The target was the CRISPR type III-B/RAMP module-associated protein Cmr5 from Thermocrinis.

Target sequence: MRSKVQKLAQLAYECVKEVKGKEFASKYLAYARKLPSMITYNGLLTTVAFAKTKAKKEDAWRKLLEHLEKFLRKEGIKQDNKDLIEFLSEREVQEYRFITKRVLDFSQWLKRVAEGEIEDEGKAD

Starting nanobody, numbered sequentially along the chain: QVQLQESGGGLVQPGGSLRLSCAASGTFVSSLLSGWYRQAPGKERELVASIFASGFTNYAESVEGRFTISRDNVKNTLYLQMNSLKPEDTAMYYCRDFTDGSWGQGTQVTVSS

Predicted starting complex, target first:
Amino acid sequence: MRSKVQKLAQLAYECVKEVKGKEFASKYLAYARKLPSMITYNGLLTTVAFAKTKAKKEDAWRKLLEHLEKFLRKEGIKQDNKDLIEFLSEREVQEYRFITKRVLDFSQWLKRVAEGEIEDEGKAD
Amino acid sequence: QVQLQESGGGLVQPGGSLRLSCAASGTFVSSLLSGWYRQAPGKERELVASIFASGFTNYAESVEGRFTISRDNVKNTLYLQMNSLKPEDTAMYYCRDFTDGSWGQGTQVTVSS
Repeated sequence: MRSKVQKLAQLAYECVKEVKGKEFASKYLAYARKLPSMITYNGLLTTVAFAKTKAKKEDAWRKLLEHLEKFLRKEGIKQDNKDLIEFLSEREVQEYRFITKRVLDFSQWLKRVAEGEIEDEGKAD
Repeated sequence: QVQLQESGGGLVQPGGSLRLSCAASGTFVSSLLSGWYRQAPGKERELVASIFASGFTNYAESVEGRFTISRDNVKNTLYLQMNSLKPEDTAMYYCRDFTDGSWGQGTQVTVSS
């Protein structure tokens, strides 16, 4: 039996392991660092819509979205293949807020784990 | 804190049906998401089904079409209707309130081959 914190950390670690060593890993790290603030200031639906647009051209954003979907499946929030924007837009207000808080908590762990596991090659000027 | 109590498990033949119930000693009315997990011997607990307070449902691929989750807000009870049971469904079944993370004690479902 694992605590809520332990489950979040474990999943974040699994997600980051899939990215570690890939060509897009440093961009994934950069975006994972931004993700909590994007959700906090712009909201979950806006953040997902932005990420989905970027995912058309960037593997790092595509992978981040895949990891958010994986989290939602693990949490029992979304099991189907319905579009994530469509799914979120159809939630009742309290459900949307619940989901947003859960995704925000996961994104904080994703940031922490990515910072610990992925070398920051883009930090230099 | 919500205290959860499962019932309705038992021994059933392949192809049979069971209905699991989960009664809350607090109130499910404040719970935004609740559901059922199962754990077979030597395996980790896995999600079976979940339901939002609004009635939106989720199912694991392995049970979709055979199991139906439902919630009775008047009785403050969560249900899992299990049809077309298979030996692979043999497990301890747990209900859970995802809002506070509470678990029930579990009810055993055994499908004899």

All structures and effects described here were predicted by computation, and none was measured in an experiment.

## Trial 1: S54A and Y59F

Both changes removed a hydroxyl from the binder's CDR2. S54 had lain against target E92 and hydrogen-bonded to target E95 through both side chain and backbone, while Y59 only grazed target Q79.

The variant was predicted to bind far worse than the starting design, which remained the incumbent. No reliable binding arrangement emerged. Alanine cannot offer a side-chain hydrogen bond to a carboxylate, so S54A was the likelier cause, though it was not tested alone.

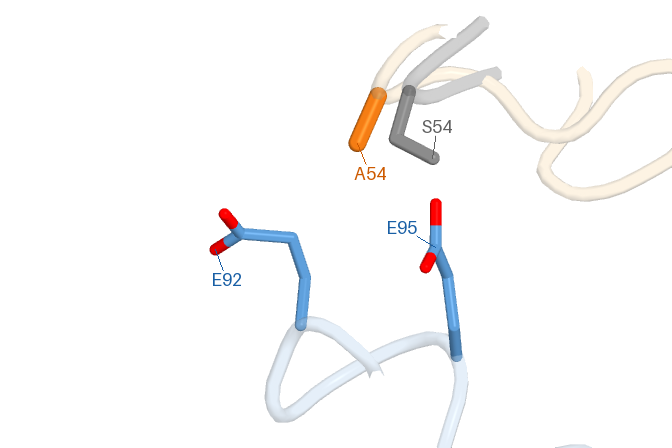
S54A near target E92 and E95, with the old side chain in gray, the new one in orange and target residues in blue. The close-ups each come from a single predicted structure, whose polar contacts are dashed; the description keeps to bonds found in a majority of the models.

## Trial 2: F56Y and T99V

Binder F56, in CDR2, had packed against target F87 and R91. T99, in CDR3, had hardly reached target F98, a helix residue.

The modelled interface improved greatly, and this variant became the incumbent. Y56 kept both packing contacts and added a hydrogen bond to target D80, while V99 now packed against target F98. Either could have helped: tyrosine supplied a donor without giving up the ring, and valine offered a fully nonpolar surface to an aromatic neighbour.

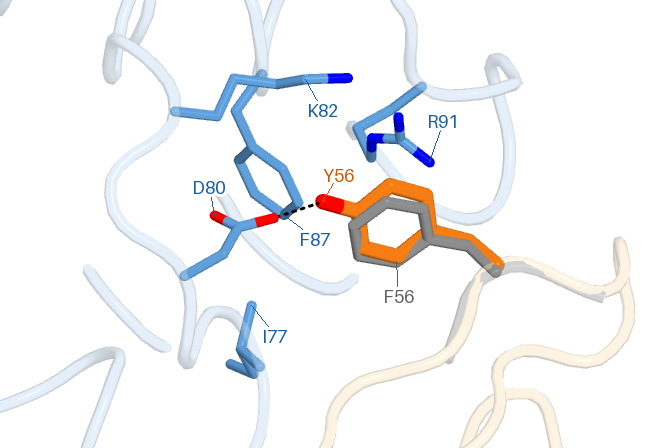
F56Y among target I77, D80, K82, F87 and R91.

## Trial 3: S50G and Y56F

In CDR2, binder S50 had hydrogen-bonded to the backbone of target G76. Y56 had bonded to target D80 and rested on F87 and R91.

This pair ranked far worse and was discarded. The binder could not be placed with confidence. Removing two hydrogen-bonding groups at once may have loosened its hold on the target's G76–D80 loop, and glycine may also have made the binder's strand more flexible.

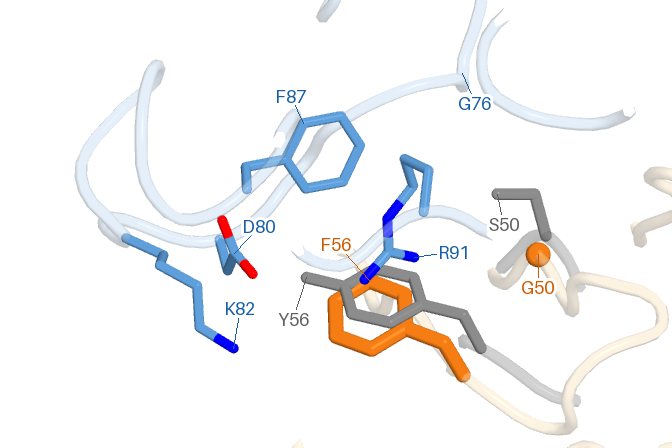
Y56F and S50G with target G76, D80, K82, F87 and R91.

## Trial 4: S54A and Y56F

These changes took away the binder hydroxyls that had bonded to target E95 and D80, respectively.

Predicted binding was far worse, so the incumbent stayed. The model settled on no dependable complex. Both variants containing S54A had now behaved this way, consistent with the serine anchoring CDR2 to the target helix.

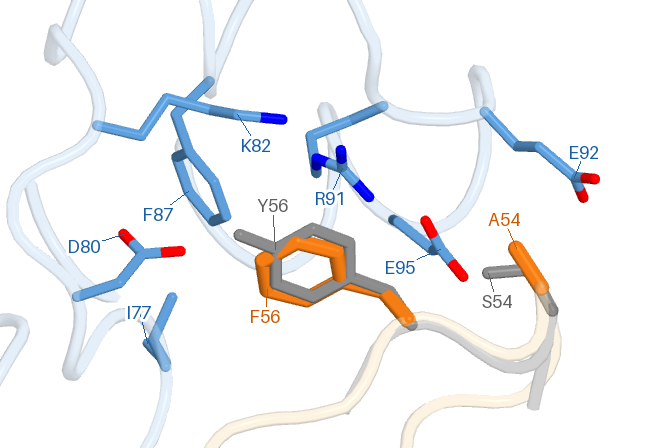
Y56F and S54A, overlaid on the incumbent's pose, with target D80, F87, R91, E92 and E95.

## Trial 5: L33W and F52H

Binder L33, in CDR1, had packed against target I77 and F98. F52, in CDR2, had touched target I77, E95 and I99.

The modelled interface deteriorated sharply, and neither change was kept. There was no trustworthy pose to inspect. Both positions faced a largely hydrophobic patch, where tryptophan may have been too bulky and histidine too polar.

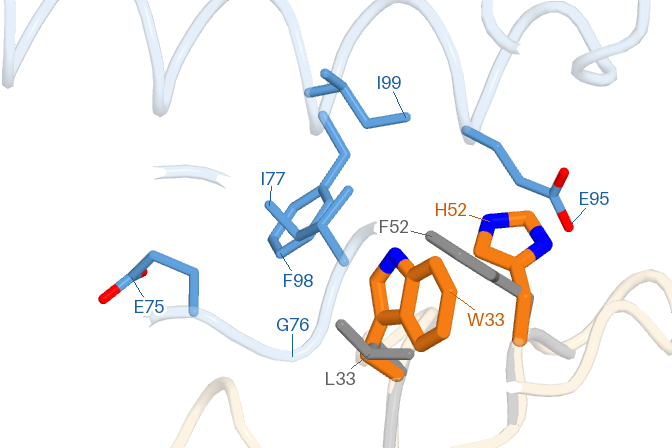
L33W and F52H, overlaid on the incumbent's pose, with target I77, E95, F98 and I99.

## Trial 6: F52L and S54H

Leucine replaced the binder ring that had lain on target I77, E95 and I99. Histidine replaced the serine bonded to target E95.

The combination was predicted to be strongly deleterious and was dropped. Its placement was uncertain. Leucine is hydrophobic but lacks phenylalanine's broad face, and histidine probably could not reproduce the geometry of serine's short hydrogen bond.

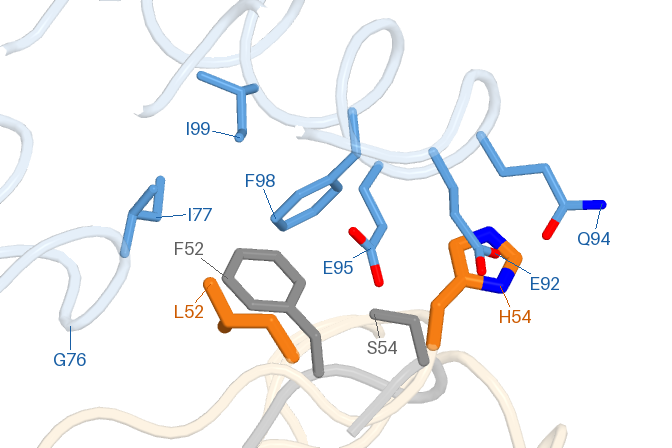
F52L and S54H, overlaid on the incumbent's pose, with target I77, E92, E95, F98 and I99.

## Trial 7: A53L and N58S

In CDR2, binder A53 had made only marginal contact with target E95. N58 had hydrogen-bonded to the backbone of target G76, I77 and Q79 and packed against K78 and Q79.

The variant ranked far below the incumbent, and no convincing complex was found. Serine was probably too short to replace an amide with several backbone partners, although leucine beside an acidic surface may also have contributed.

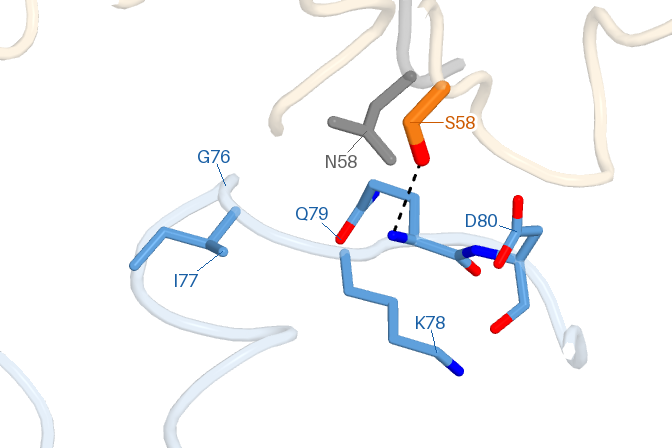
N58S beside the target loop from G76 to D80.

## Trial 8: Y56F and Y59F

Two binder tyrosines lost their hydroxyls. Y56 had bonded to target D80 and packed against F87 and R91, whereas Y59 had just brushed target Q79.

This design was predicted to bind worse and was set aside. F56 retained the packing but lost the hydrogen bond, and F59 still brushed Q79. The D80 bond was therefore the likeliest explanation. The larger losses in trials 3 and 4 suggested that S50G and S54A had carried costs of their own.

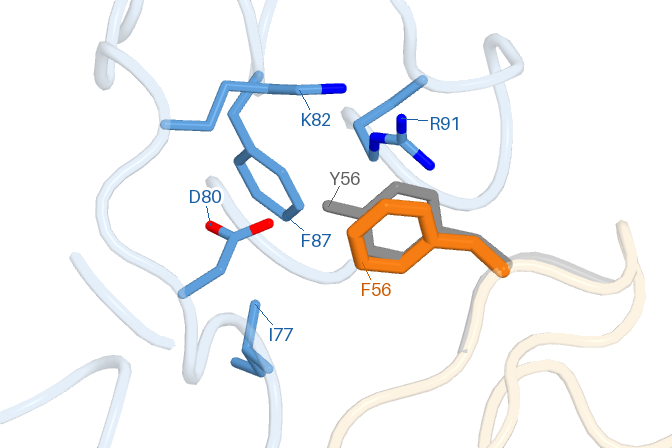
Y56F with target I77, D80, K82, F87 and R91.

## Trial 9: L32I and Y56S

Binder L32, in CDR1, had rested against target Q94. Y56 had engaged target D80 with its hydroxyl, and F87 and R91 with its ring.

The modelled interface deteriorated greatly, leaving the incumbent in place. I32 packed against target E95 and F98 instead. S56 hydrogen-bonded to R91 but lost the D80 bond and the ring's packing, and binder N58 lost contact with target K78. A hydroxyl on a short side chain apparently could not stand in for tyrosine.

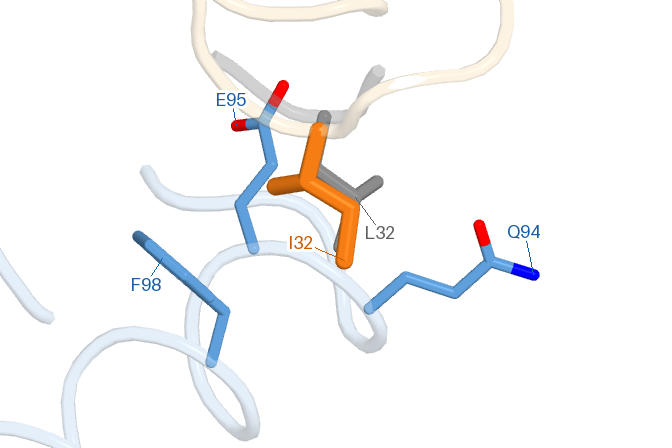
L32I with target Q94, E95 and F98.

## Trial 10: N58Q and V99Y

Binder N58 had bonded to the backbone of target G76, I77 and Q79, also touching K78. V99 had packed against target F98.

The variant ranked better and took over as the incumbent. Q58, one methylene longer, bonded to the backbone of I77, Q79 and D80 and still packed against K78 and Q79. Y99 kept the contact with target F98 and added a backbone hydrogen bond to target R102.

Neighbouring contacts shifted too. Binder framework residue L47 gained a backbone hydrogen bond to target Q79, and binder F52 gained target R91 while losing I77. Binder S50 lost its bond to target G76, and Y56 no longer packed against target F87. The benefit may have come from this overall reseating and could not be assigned to either change.

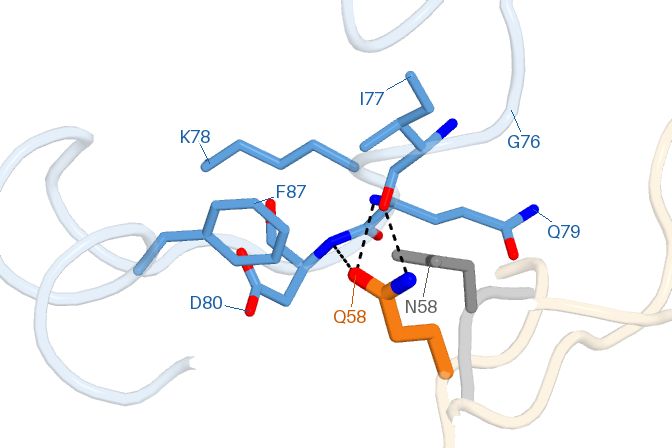
N58Q with the target loop from G76 to D80 and target F87.

## Trial 11: Q58R and Y59W

Binder Q58 had held the backbone of target I77, Q79 and D80, while Y59 had barely met target Q79.

These changes were predicted to be highly deleterious and were not retained. The binder's position could not be established. Arginine is longer than glutamine and its side chain cannot accept hydrogen bonds, so it may have fitted the loop poorly. Crowding by tryptophan was also possible.

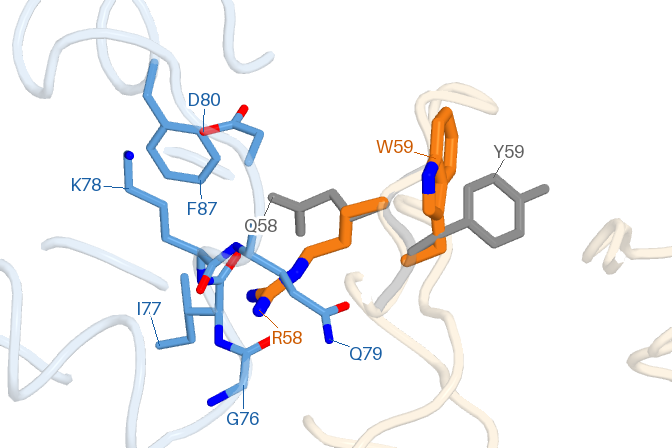
Q58R and Y59W, overlaid on the incumbent's pose, with target G76 to D80 and F87.

## Trial 12: F52V and Y56V

Binder F52 had by now packed against target F87, R91, E95 and I99. Y56 had bonded to target D80 and lain against K82 and R91.

With both rings gone, the design ranked far worse, and the incumbent stood. No credible pose was obtained. Two short valines probably left much of this surface uncovered, and neither could bond to D80.

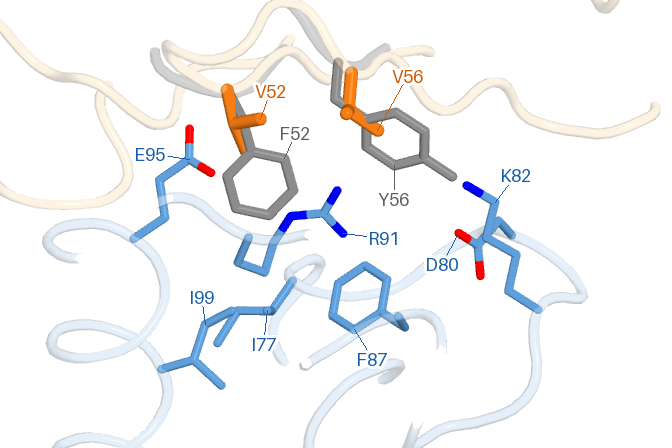
F52V and Y56V, overlaid on the incumbent's pose, with target D80, K82, F87, R91, E95 and I99.

## Trial 13: L32D and Y99R

Binder L32 had packed against target Q94 and F98. Y99 had also touched target F98, and its backbone had bonded to target R102.

The variant was predicted to bind far worse and was discarded, with no well-defined complex. Both changes put charge beside a hydrophobic ring. Each may also have met a like charge on the target, aspartate near E95 and arginine near R102.

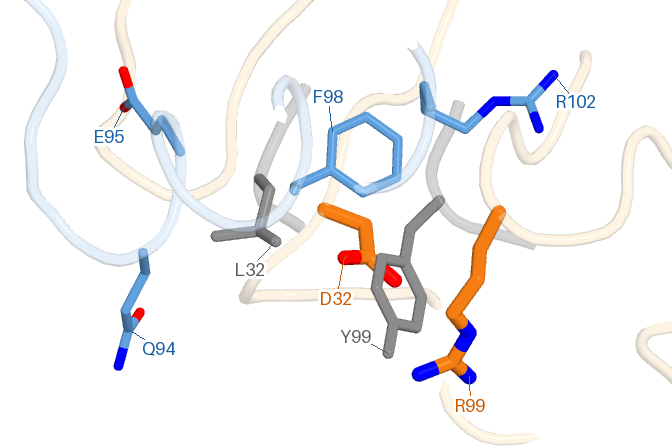
L32D and Y99R with target Q94, E95, F98 and R102.

## Trial 14: L33D and F98Y

Binder L33 had packed against target I77 and F98. The binder's own F98, in CDR3, had lain against target G76.

The modelled interface deteriorated severely, so the incumbent was unchanged. The pose was unreliable. Burying a carboxylate against nonpolar residues is costly, which made L33D the stronger suspect, but the added hydroxyl at position 98 could not be excluded.

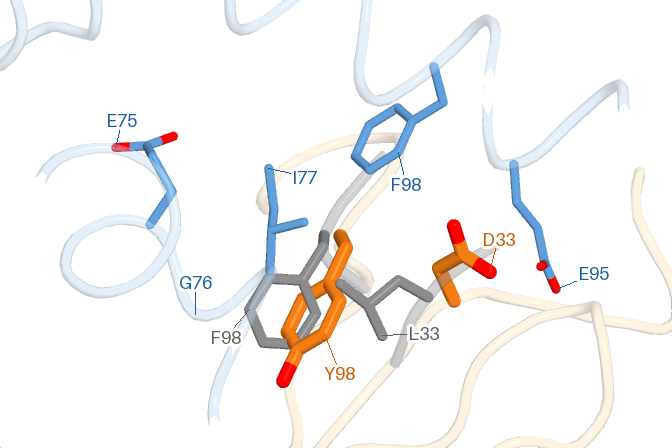
Binder F98Y and L33D, overlaid on the incumbent's pose, with target E75, G76, I77, E95 and F98.

## Trial 15: L32I and A53R

Binder L32 had contacted target Q94 and F98. A53 had by this stage formed a backbone hydrogen bond to target E95.

The pair was predicted to be beneficial, and the variant became the incumbent. I32 packed against E95 as well as Q94 and F98. R53 kept the backbone bond and formed a salt bridge with target E92. Broader packing or charge complementarity could each have explained the gain. The presence of I32 here also pointed to Y56S as the main problem in trial 9.

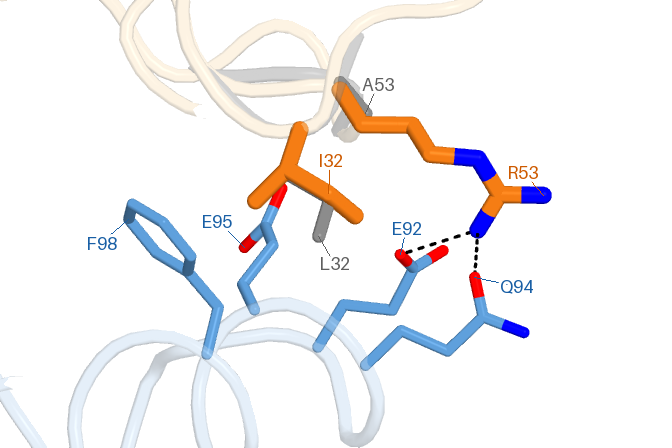
L32I and A53R with target E92, Q94, E95 and F98.

## Trial 16: R53Q and Y59L

Binder R53 had paired with target E92 and bonded through its backbone to E95. Y59 had remained at the fringe of target Q79.

The changes were predicted to be about neutral, and the incumbent was retained. Q53 preserved the backbone bond without the salt bridge, and L59 still only grazed Q79. Unless the two changes offset each other, the salt bridge contributed little, as is common for ion pairs exposed to water.

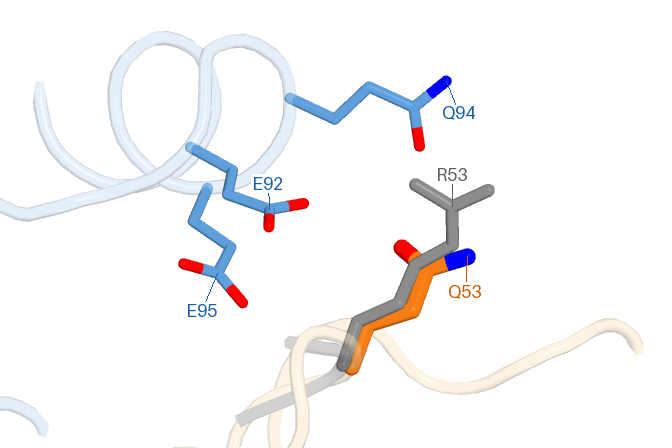
R53Q with target E92, Q94 and E95.

## Trial 17: Y56S and Q58N

Binder Y56 had bonded to target D80 and packed against K82 and R91. Q58 had bonded to the backbone of target I77, Q79 and D80.

The result ranked far worse and was not carried forward. S56 again bonded only to R91. N58 bonded to the backbone of G76 and Q79, and binder S50 regained its G76 bond. However, binder I32, L47 and F52 lost their contact with target Q94, backbone bond to Q79 and contact with R91, respectively. Since asparagine had served in earlier incumbents, losing the tyrosine probably mattered more.

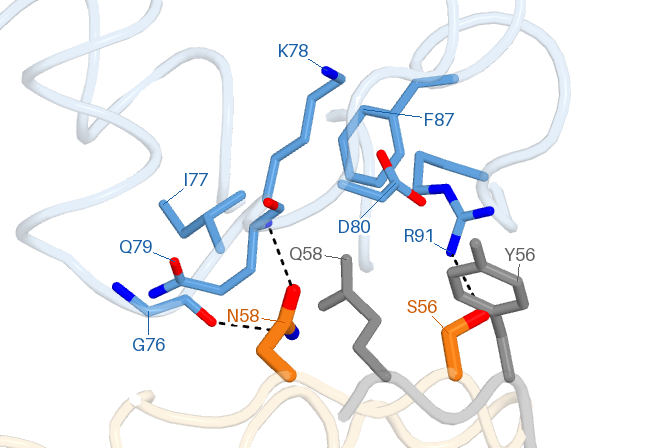
Q58N and Y56S with target G76 to D80, F87 and R91.

## Trial 18: L33N and F98A

Binder L33 had covered target I77 and F98, and binder F98 had rested on target G76.

Predicted binding became far worse, and both changes were dropped. The model gave no dependable arrangement. Asparagine is close to leucine in size but polar, and alanine removed a whole ring, so both plausibly reduced hydrophobic contact.

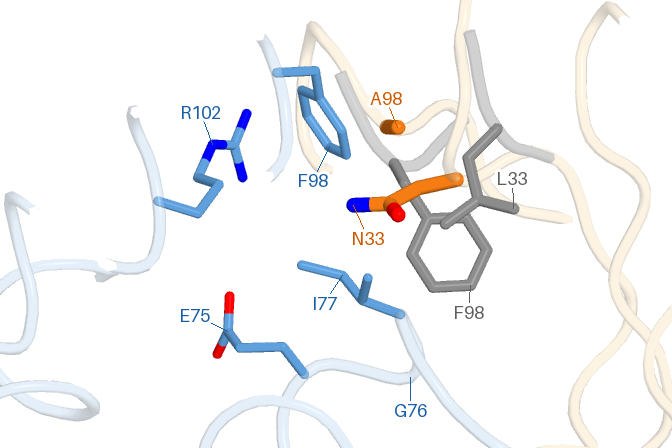
Binder L33N and F98A, overlaid on the incumbent's pose, with target E75, G76, I77, F98 and R102.

## Trial 19: L33M and Q58E

Binder L33 had packed against target I77 and F98, while Q58 had made its three backbone bonds to the target loop.

The modelled interface deteriorated greatly, and the incumbent stayed. No pose could be trusted. Glutamate has glutamine's shape but cannot donate hydrogen bonds to backbone carbonyls, and it would bring negative charge near target D80. Methionine preserved hydrophobicity, though its different shape may also have mattered.

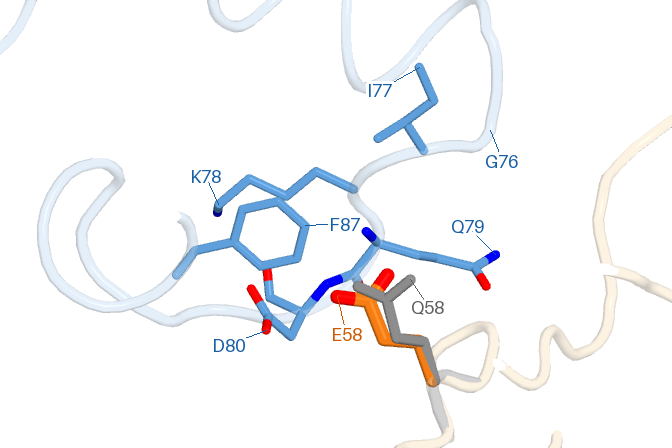
Q58E, overlaid on the incumbent's pose, with target G76 to D80 and F87.

## The final design and the target's preferences

The best design was the one from trial 15, carrying L32I, A53R, F56Y, N58Q and T99Y. It ranked far better than the start, and its interface was predicted with confidence.

Final sequence: QVQLQESGGGLVQPGGSLRLSCAASGTFVSSILSGWYRQAPGKERELVASIFRSGYTQYAESVEGRFTISRDNVKNTLYLQMNSLKPEDTAMYYCRDFYDGSWGQGTQVTVSS

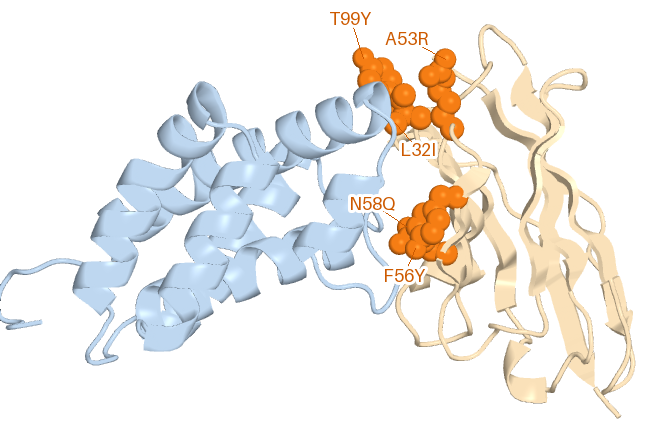
The final complex, with the target in pale blue, the binder in pale orange and side chains that differ from the start as orange spheres.

Because changes came in pairs, the preferences at single positions remained inferences. The predictions favored a CDR2 with two aromatic residues: F52 against target F87, R91, E95 and I99, and Y56, whose hydroxyl reached target D80. They also favored a small hydroxyl side chain at binder position 54 for target E95, and a neutral amide at 58 for the backbone of the target's I77–D80 loop, with glutamine in the best design.

Around target F98, the predictions favored hydrophobic cover from binder I32, L33 and Y99, with L33 also reaching target I77 and binder F98 lying on target G76. Binder positions 53 and 59 appeared more tolerant, and the salt bridge to target E92 seemed optional.

The predictions disfavored variants that shrank the aromatic residues at binder 52, 56 or 98, replaced S54 or L33, or introduced charge at 32, 33, 58 or 99. Overall, they favored close nonpolar packing on the target's hydrophobic patch, flanked by neutral hydrogen-bonding groups of the right reach for D80, E95 and the loop backbone.